The target is a ferredoxin from Bacillota.

Target sequence: MILYFSGTGNSRYVANRISERTNQALLCLNDRIKAEDFSNITTGENVVLVTPTYAWRIPTVVSDFLKKVKLVGAEKIWFVMTCGGEIGNSAKYNSALAGEKNLQYMGTAQIVMPENYIALFGVPEKDEARKIVANAENDIVKMLDCIADGKGLATPRNNLYDKFMSSVVNPIFYPLCVKDKAFYVSDKCIGCGKCVSLCPLNNIKLENNKPVWNGNCTHCMACISYCPTEAIEYGKKSAKKPRYTFEGI

Starting minibinder, 90 residues: QLREEMRILMLMMIGFIRYRGMDKLLEKLKKKMEEFMEDDDVSLEEMLEVMKDFLEMIEEEDEGDSEFAQEALDMIKRHFNNLEKRVKKQ

A model of the two together, with the target as the first chain:
Amino acid sequence: MILYFSGTGNSRYVANRISERTNQALLCLNDRIKAEDFSNITTGENVVLVTPTYAWRIPTVVSDFLKKVKLVGAEKIWFVMTCGGEIGNSAKYNSALAGEKNLQYMGTAQIVMPENYIALFGVPEKDEARKIVANAENDIVKMLDCIADGKGLATPRNNLYDKFMSSVVNPIFYPLCVKDKAFYVSDKCIGCGKCVSLCPLNNIKLENNKPVWNGNCTHCMACISYCPTEAIEYGKKSAKKPRYTFEGI
Amino acid sequence: QLREEMRILMLMMIGFIRYRGMDKLLEKLKKKMEEFMEDDDVSLEEMLEVMKDFLEMIEEEDEGDSEFAQEALDMIKRHFNNLEKRVKKQ
Repeated sequence: MILYFSGTGNSRYVANRISERTNQALLCLNDRIKAEDFSNITTGENVVLVTPTYAWRIPTVVSDFLKKVKLVGAEKIWFVMTCGGEIGNSAKYNSALAGEKNLQYMGTAQIVMPENYIALFGVPEKDEARKIVANAENDIVKMLDCIADGKGLATPRNNLYDKFMSSVVNPIFYPLCVKDKAFYVSDKCIGCGKCVSLCPLNNIKLENNKPVWNGNCTHCMACISYCPTEAIEYGKKSAKKPRYTFEGI
Repeated sequence: QLREEMRILMLMMIGFIRYRGMDKLLEKLKKKMEEFMEDDDVSLEEMLEVMKDFLEMIEEEDEGDSEFAQEALDMIKRHFNNLEKRVKKQ
């Protein structure tokens, strides 16, 4: 079974590619997390987890969810991480999580995809994003072949920077950077509620037909990126910048 | 680009300061980081000057008693020197 969490479509795309190659069923963890549904998941022997990279690890909302659920029938787990730059030393923490769940760790793959973190980084225009996706194809095919053959995945590097970022910087990233107070809505808002339905943490509610953020954000960028009128902004950083979703290229 | 890399370098410096227990510097640099994260009007040159000042303070307080800490500080300094050269080329 393929479990995925996706903010702006990169991990969903990669999860779909794995499903097409292996004929394994897909499960969207965004829906489970949103519903607070910790009931057993019947997976079969082989589990593939596909996530974005938050602060040089898998998202804490994903790791916390997995610690609460039972994966019935699971024996082996592969980790596939999408990123704008690098996954750091995520493999160490993924191996530890697999051990906690009594699963055989089958490795962690890095797939570089278009940057979506508009609150902190530059986001590419559609043409550049398409080039980045095209350039990811070789790494995607290599990952697909390994999983289909039951082989382990390799992480491309694990230097001092990678170790420092995943161990020392990760714990300070969330309290310093992952804030929702800078989100607001412009006059372009049509009150459609798409942002409310997309938020994996139910952190957005409509008040007077406009979204309000409630202090429980994971910075997935789904609300700002999928807004149909581009009405959602993040401080001054998002003004006149492109939004990225995989489906929009 | 350069601004984003400078923000990452500042996170690395905050992480190092916290890792080494330099509590005097920690609150000062956290306040500067929040300012730079929220305000794109701060020049790259001003960001560099602030980071250079903090690197000097880190070096004054660091005891040099850990091989990992020394390697991490050397890495941070190399990253800073690279960014400094690239900003001066603009």

Every structure and outcome here is a computer prediction, and none has been measured in the laboratory.

Our first mutant carries three swaps, M12V and Y19L in the binder's helix 1 and E34W in helix 2, and by the score it is far inferior to the starting design. The binder's M12 lies against the target's Y161, F164 and M165, and the shorter valine no longer reaches Y161. Leucine at 19 gives up the tyrosine's contact with target V168 and only grazes F164. Tryptophan at 34 trades a salt bridge to target K179 for packing against K179 and C177. Thinner coverage of the hydrophobic surface may be the cause, but we cannot separate the three swaps. The starting design remains the incumbent, our best so far.

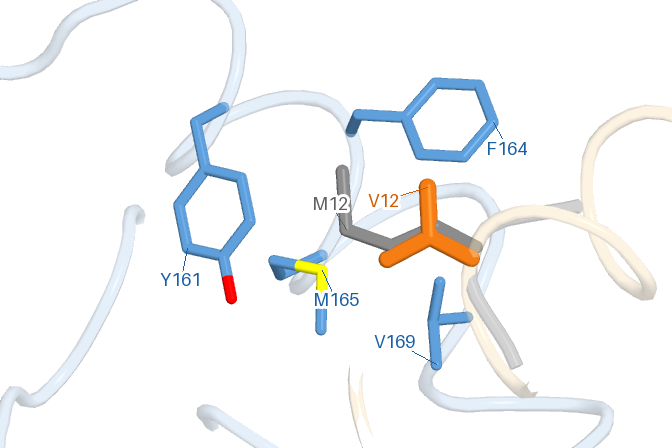
M12V beside target Y161, F164, M165 and V169, with the old side chain in gray, the new one in orange and the target's residues in blue. In every panel, a dashed line is a polar contact in that particular model; the text goes by what most predictions agree on, which may be fewer bonds.

Now take G15A, in helix 1, which is inferior by the score. The glycine only skims target V168 and I172, whereas alanine sets a methyl group against both of them and V169. The binder's L11 also gains target V169 and loses C177. Alanine usually suits a helix, but here the surfaces may sit so close that even a methyl group shifts the neighboring packing. We keep the glycine.

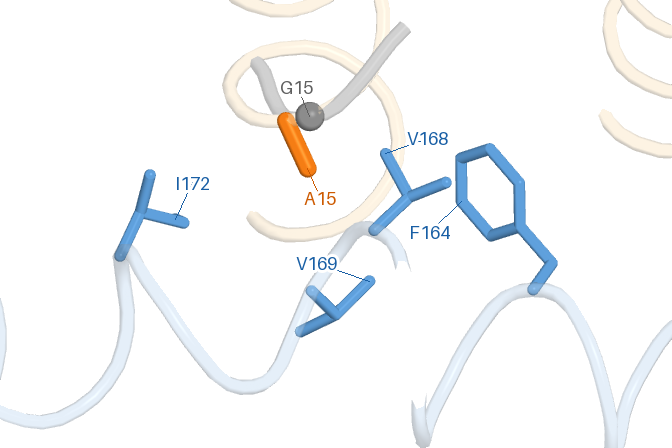
G15A among target F164, V168, V169 and I172.

Over in helix 4, A72V gives a mutant that the score rates inferior to the incumbent. Alanine and valine both rest against target F164, so the contacts alone do not explain it. Valine is bulkier and branches close to the backbone, so it may crowd the aromatic ring or sit less comfortably in the helix.

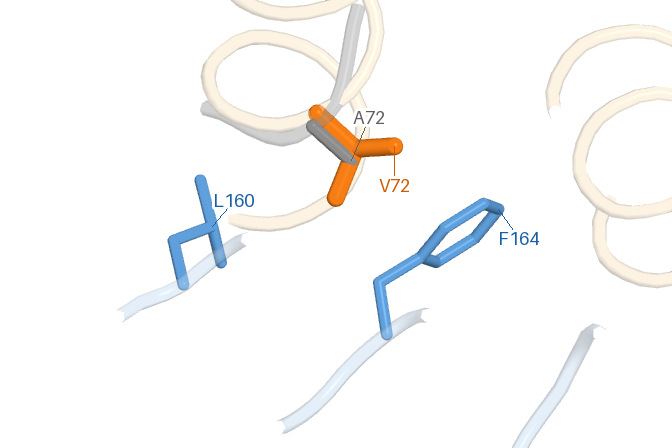
A72V with target L160 and F164.

E38D shortens an acidic side chain in helix 2, and by the score it is level with the incumbent. Either acid makes only glancing contact with target K237. The salt bridge from the binder's D40 to that lysine disappears at no apparent cost, which suggests that it contributes little. The swap is not carried forward.

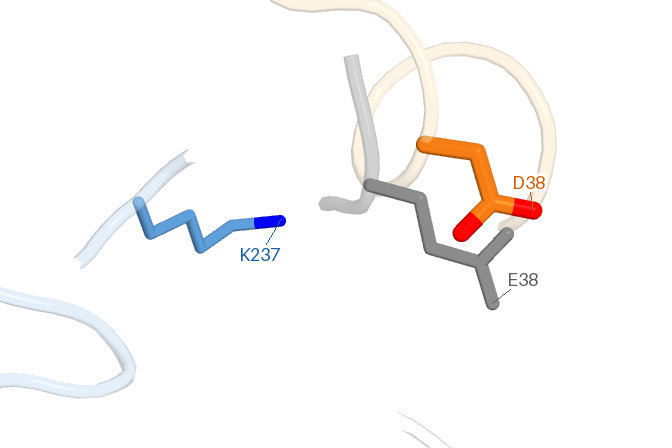
E38D next to target K237.

In the same helix, E34P also leaves the score essentially unchanged. The glutamate's salt bridge to target K179 goes, and proline finds no lasting partner on the target. Proline often disrupts helices, yet it is tolerated here, and we can infer that this salt bridge is dispensable too. The incumbent stays.

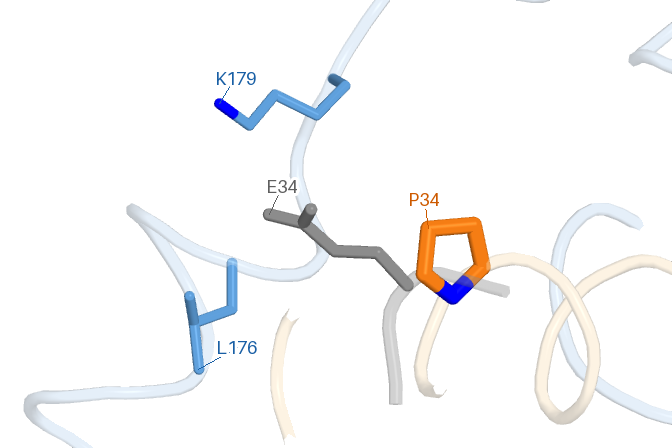
E34P with target L176 and K179.

The next mutant combines E4D, L11M and G15A, all in helix 1, and is inferior by the score by a wide margin. Aspartate at 4 preserves both the contact with target F121 and the hydrogen bond to the backbone of G122. Methionine at 11 meets target F173 and C177, as leucine does. Alanine at 15 again presses on target V168, V169 and I172, and the binder's I8 loses target W56. G15A is already costly alone in this background, so it probably contributes, but we cannot assign the rest of the drop.

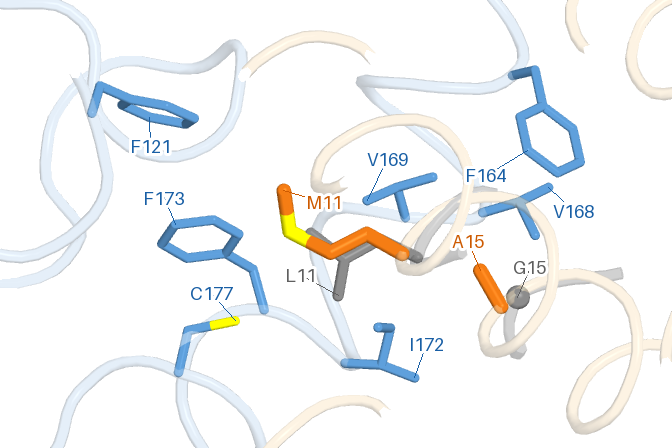
L11M and G15A with target F121, F164, V168, V169, I172, F173 and C177.

With E71D, in helix 4, we get a tie by the score. Glutamate and aspartate alike just brush target L160. An acid has little to offer a leucine, so shortening it presumably takes little away. We still hold the starting design.

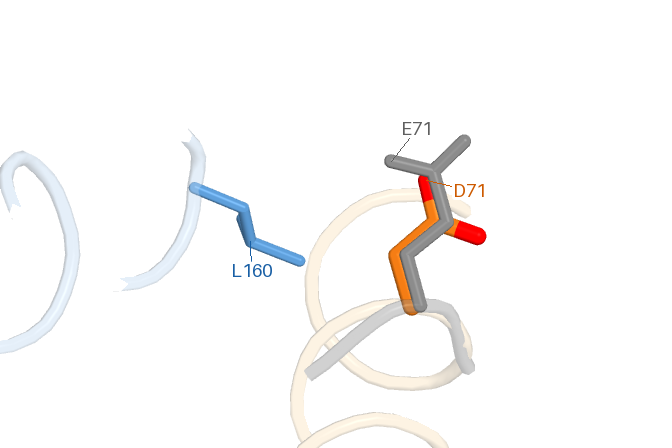
E71D near target L160.

Back in helix 1, R7Y is superior by the score. The arginine puts a positive charge close to target K237, which is also positive. Tyrosine removes that charge and forms a hydrogen bond with the lysine, so a likely repulsion becomes an attraction, a plausible source of the gain. Elsewhere, the binder's E34 picks up target L176, and its M37 lets go of target L120. This mutant becomes the incumbent, and we carry Y7 forward.

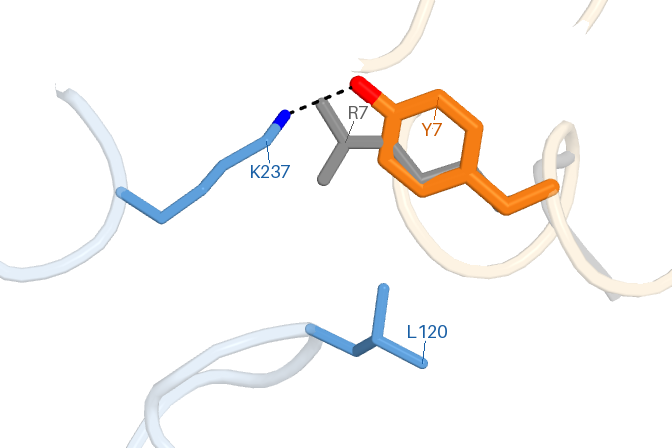
R7Y with target L120 and K237.

On that new background, the score finds M12H, in helix 1, far inferior. Histidine keeps the methionine's contacts with target Y161 and M165 and even adds a hydrogen bond to Y161, but it loses F164. The changes spread: the binder's F16 also loses F164, I8 loses target W56, and I14 loses target L176. New contacts from binder Y19 to F164, and from binder D40 and D41 to target K236, do not compensate. This patch appears to need a flexible, greasy side chain, and a rigid polar ring makes a poor substitute.

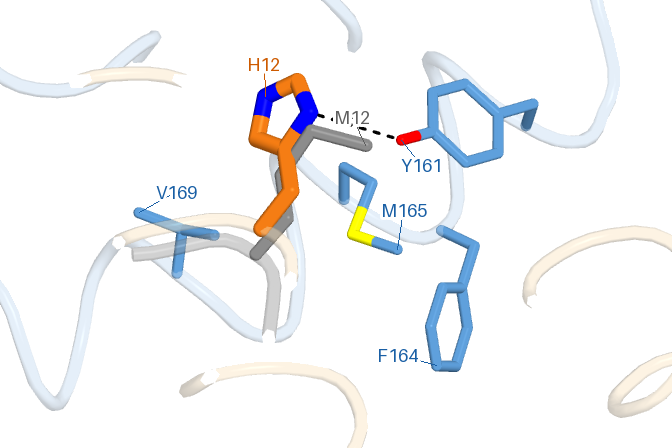
M12H among target Y161, F164, M165 and V169.

Consider E4V and R18V in helix 1, together with M37D in helix 2. By the score, this mutant is inferior. Valine at 4 still meets target F121, but its side chain cannot hydrogen bond to the G122 backbone. Valine at 18 retains the arginine's contact with target I172, although the binder's I14 loses its own. At 37, a backbone hydrogen bond to target K237 gives way to a salt bridge, while the binder's Y7 loses its hydrogen bond to that lysine. The new charge pair may be a poor exchange for those bonds, though no single swap can be blamed.

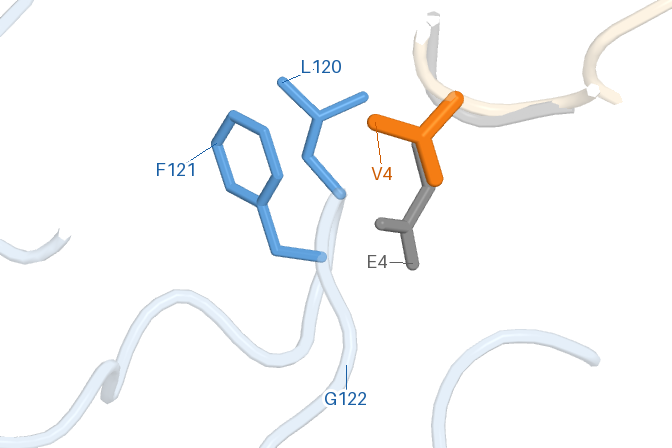
E4V beside target L120, F121 and G122.

Three swaps in helix 4, E71L, A72I and I76L, make a mutant that is greatly inferior by the score. Leucine at 71 engages target L160 as faintly as glutamate does. Isoleucine at 72 keeps target F164 and adds L160, while position 76 loses its slight touch on F164. The binder's F16 also comes away from F164. Together with A72V, this suggests that a larger, branched residue at 72 crowds the area, although the other swaps may share the cost.

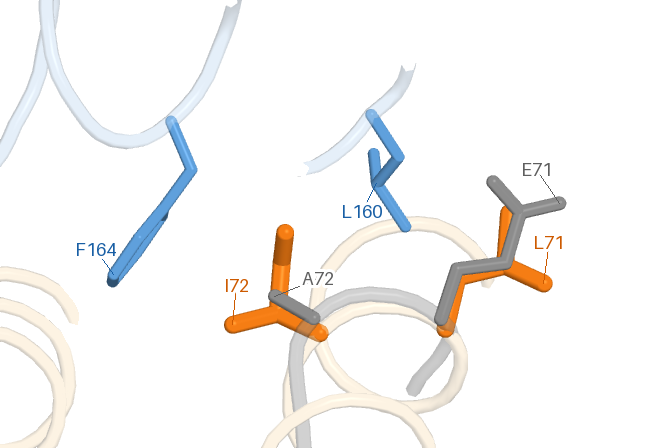
A72I and E71L with target L160 and F164.

E34R reverses a charge in helix 2 and comes out on a par with the incumbent by the score. Arginine lies against target L176, as the glutamate does, but cannot make the salt bridge to K179. That agrees with the proline result: predicted binding seems to depend little on this pair. The incumbent still carries only R7Y.

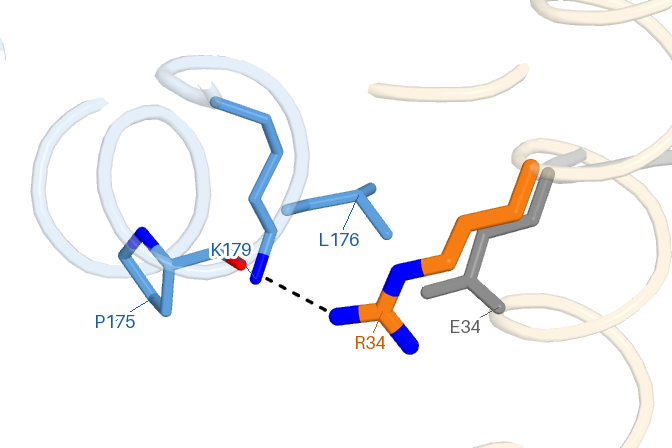
E34R near target P175, L176 and K179.

Now we combine E4D in helix 1, E38A in helix 2 and F68Y in helix 4, and the mutant is superior by the score. Aspartate at 4 maintains the contact with target F121 and the hydrogen bond to G122. Alanine at 38 lightly touches target K236 and K237, where glutamate has no stable contact. The incumbent's F68 meets target L160, F164 and V168, and tyrosine keeps only L160.

Elsewhere, the binder's M37 regains target L120, and its D40 forms a salt bridge with target K241. Binder I8, L11 and M33 lose target W56, C177 and L176, respectively. These mixed changes do not clearly explain the gain, so the credit belongs to the combination. All three swaps join Y7 in the new incumbent.

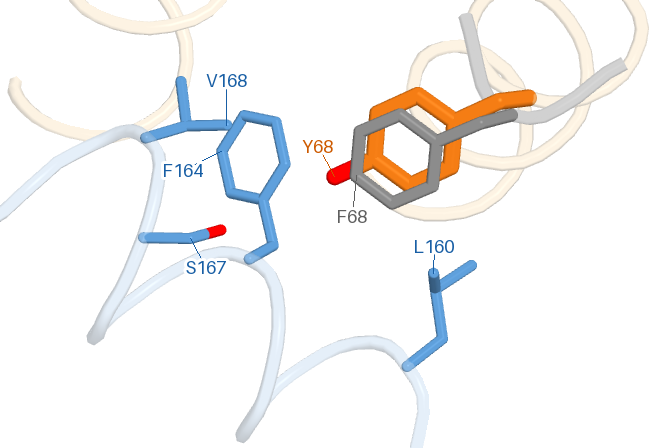
F68Y with target L160, F164, S167 and V168.

F80H, in helix 4, proves inferior by the score. Neither residue has a sustained contact with the target, and the binder actually gains contacts, from Y7 to target F121 and from I8 to target W56 and Y161. The interface therefore offers no clear explanation. Perhaps phenylalanine supports the binder's own fold better than the more polar histidine does.

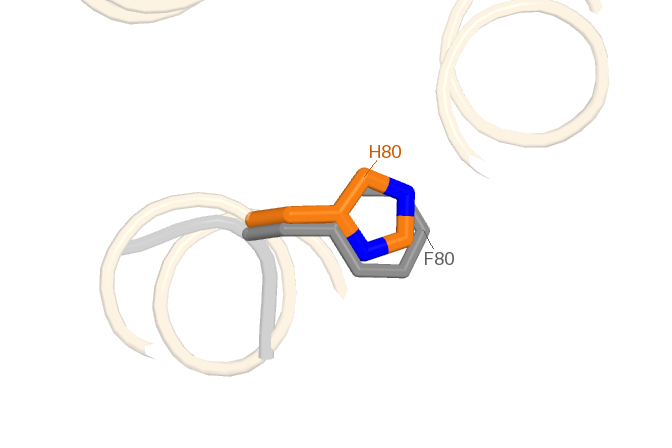
F80H, with no target residue close enough to be drawn.

Put G15A in helix 1 together with D23N in helix 2 and H79R in helix 4, and the mutant roughly equals the incumbent by the score. Alanine turns glycine's faint contacts into packing against target V168 and V169, while the binder's I14 loses target I172. Position 23 has no regular target partner either way, and arginine at 79 leans on target Y161 just as histidine does. The earlier cost of G15A does not show here, perhaps because the companion swaps or the changed background offset it. None of these swaps is kept.

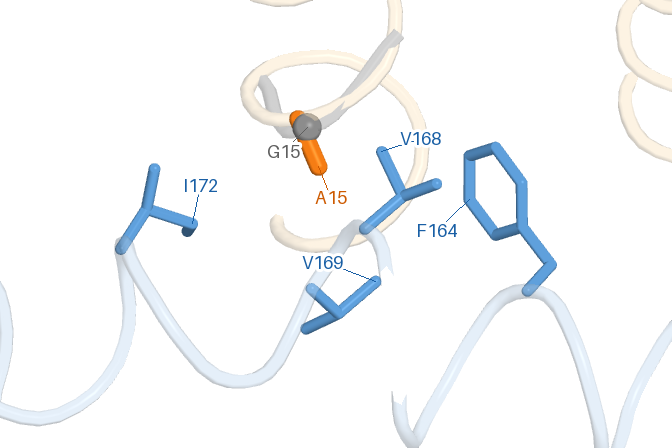
G15A in the mutant that also carries D23N and H79R, with target F164, V168, V169 and I172.

Our best design overall, then, carries E4D, R7Y, E38A and F68Y. It is superior to the start by the score, and its interface is predicted with confidence.

Final sequence: QLRDEMYILMLMMIGFIRYRGMDKLLEKLKKKMEEFMADDDVSLEEMLEVMKDFLEMIEEEDEGDSEYAQEALDMIKRHFNNLEKRVKKQ

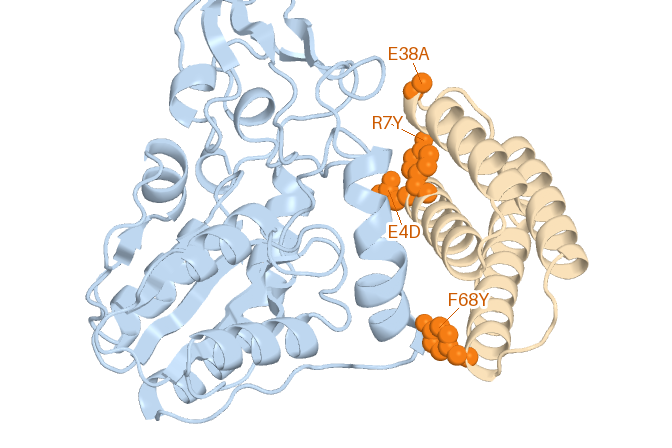
The whole final complex, with the target in pale blue, the binder in pale orange and the side chains changed by E4D, R7Y, E38A and F68Y as orange spheres.

So what does this target want from a binder? The predictions favor a closely fitted hydrophobic face. From helix 1, I8 covers target F121, L11 covers F173, I14 covers I172 and L176, and F16 covers F164. At binder position 12 they favor a long, flexible, nonpolar methionine spanning target Y161, F164 and M165. Helix 4 completes the face, with Y68, A72, M75 and H79 around target L160, Y161 and F164. Small residues seem to matter too: alanine is favored at binder position 72, and glycine is the safer choice at 15, although alanine passes in one combination.

Around that face, the predictions favor an uncharged hydrogen-bonding residue, tyrosine, at binder position 7 opposite target K237, the one gain traced to a single swap. The favored designs also keep an acid at position 4 that bonds to the target's G122 backbone, whereas the salt bridge from position 34 appears optional. They argue against a positive charge at 7, a polar ring at 12, branched bulk at 72, and histidine in place of the binder's F80, even though it makes no direct contact with the target.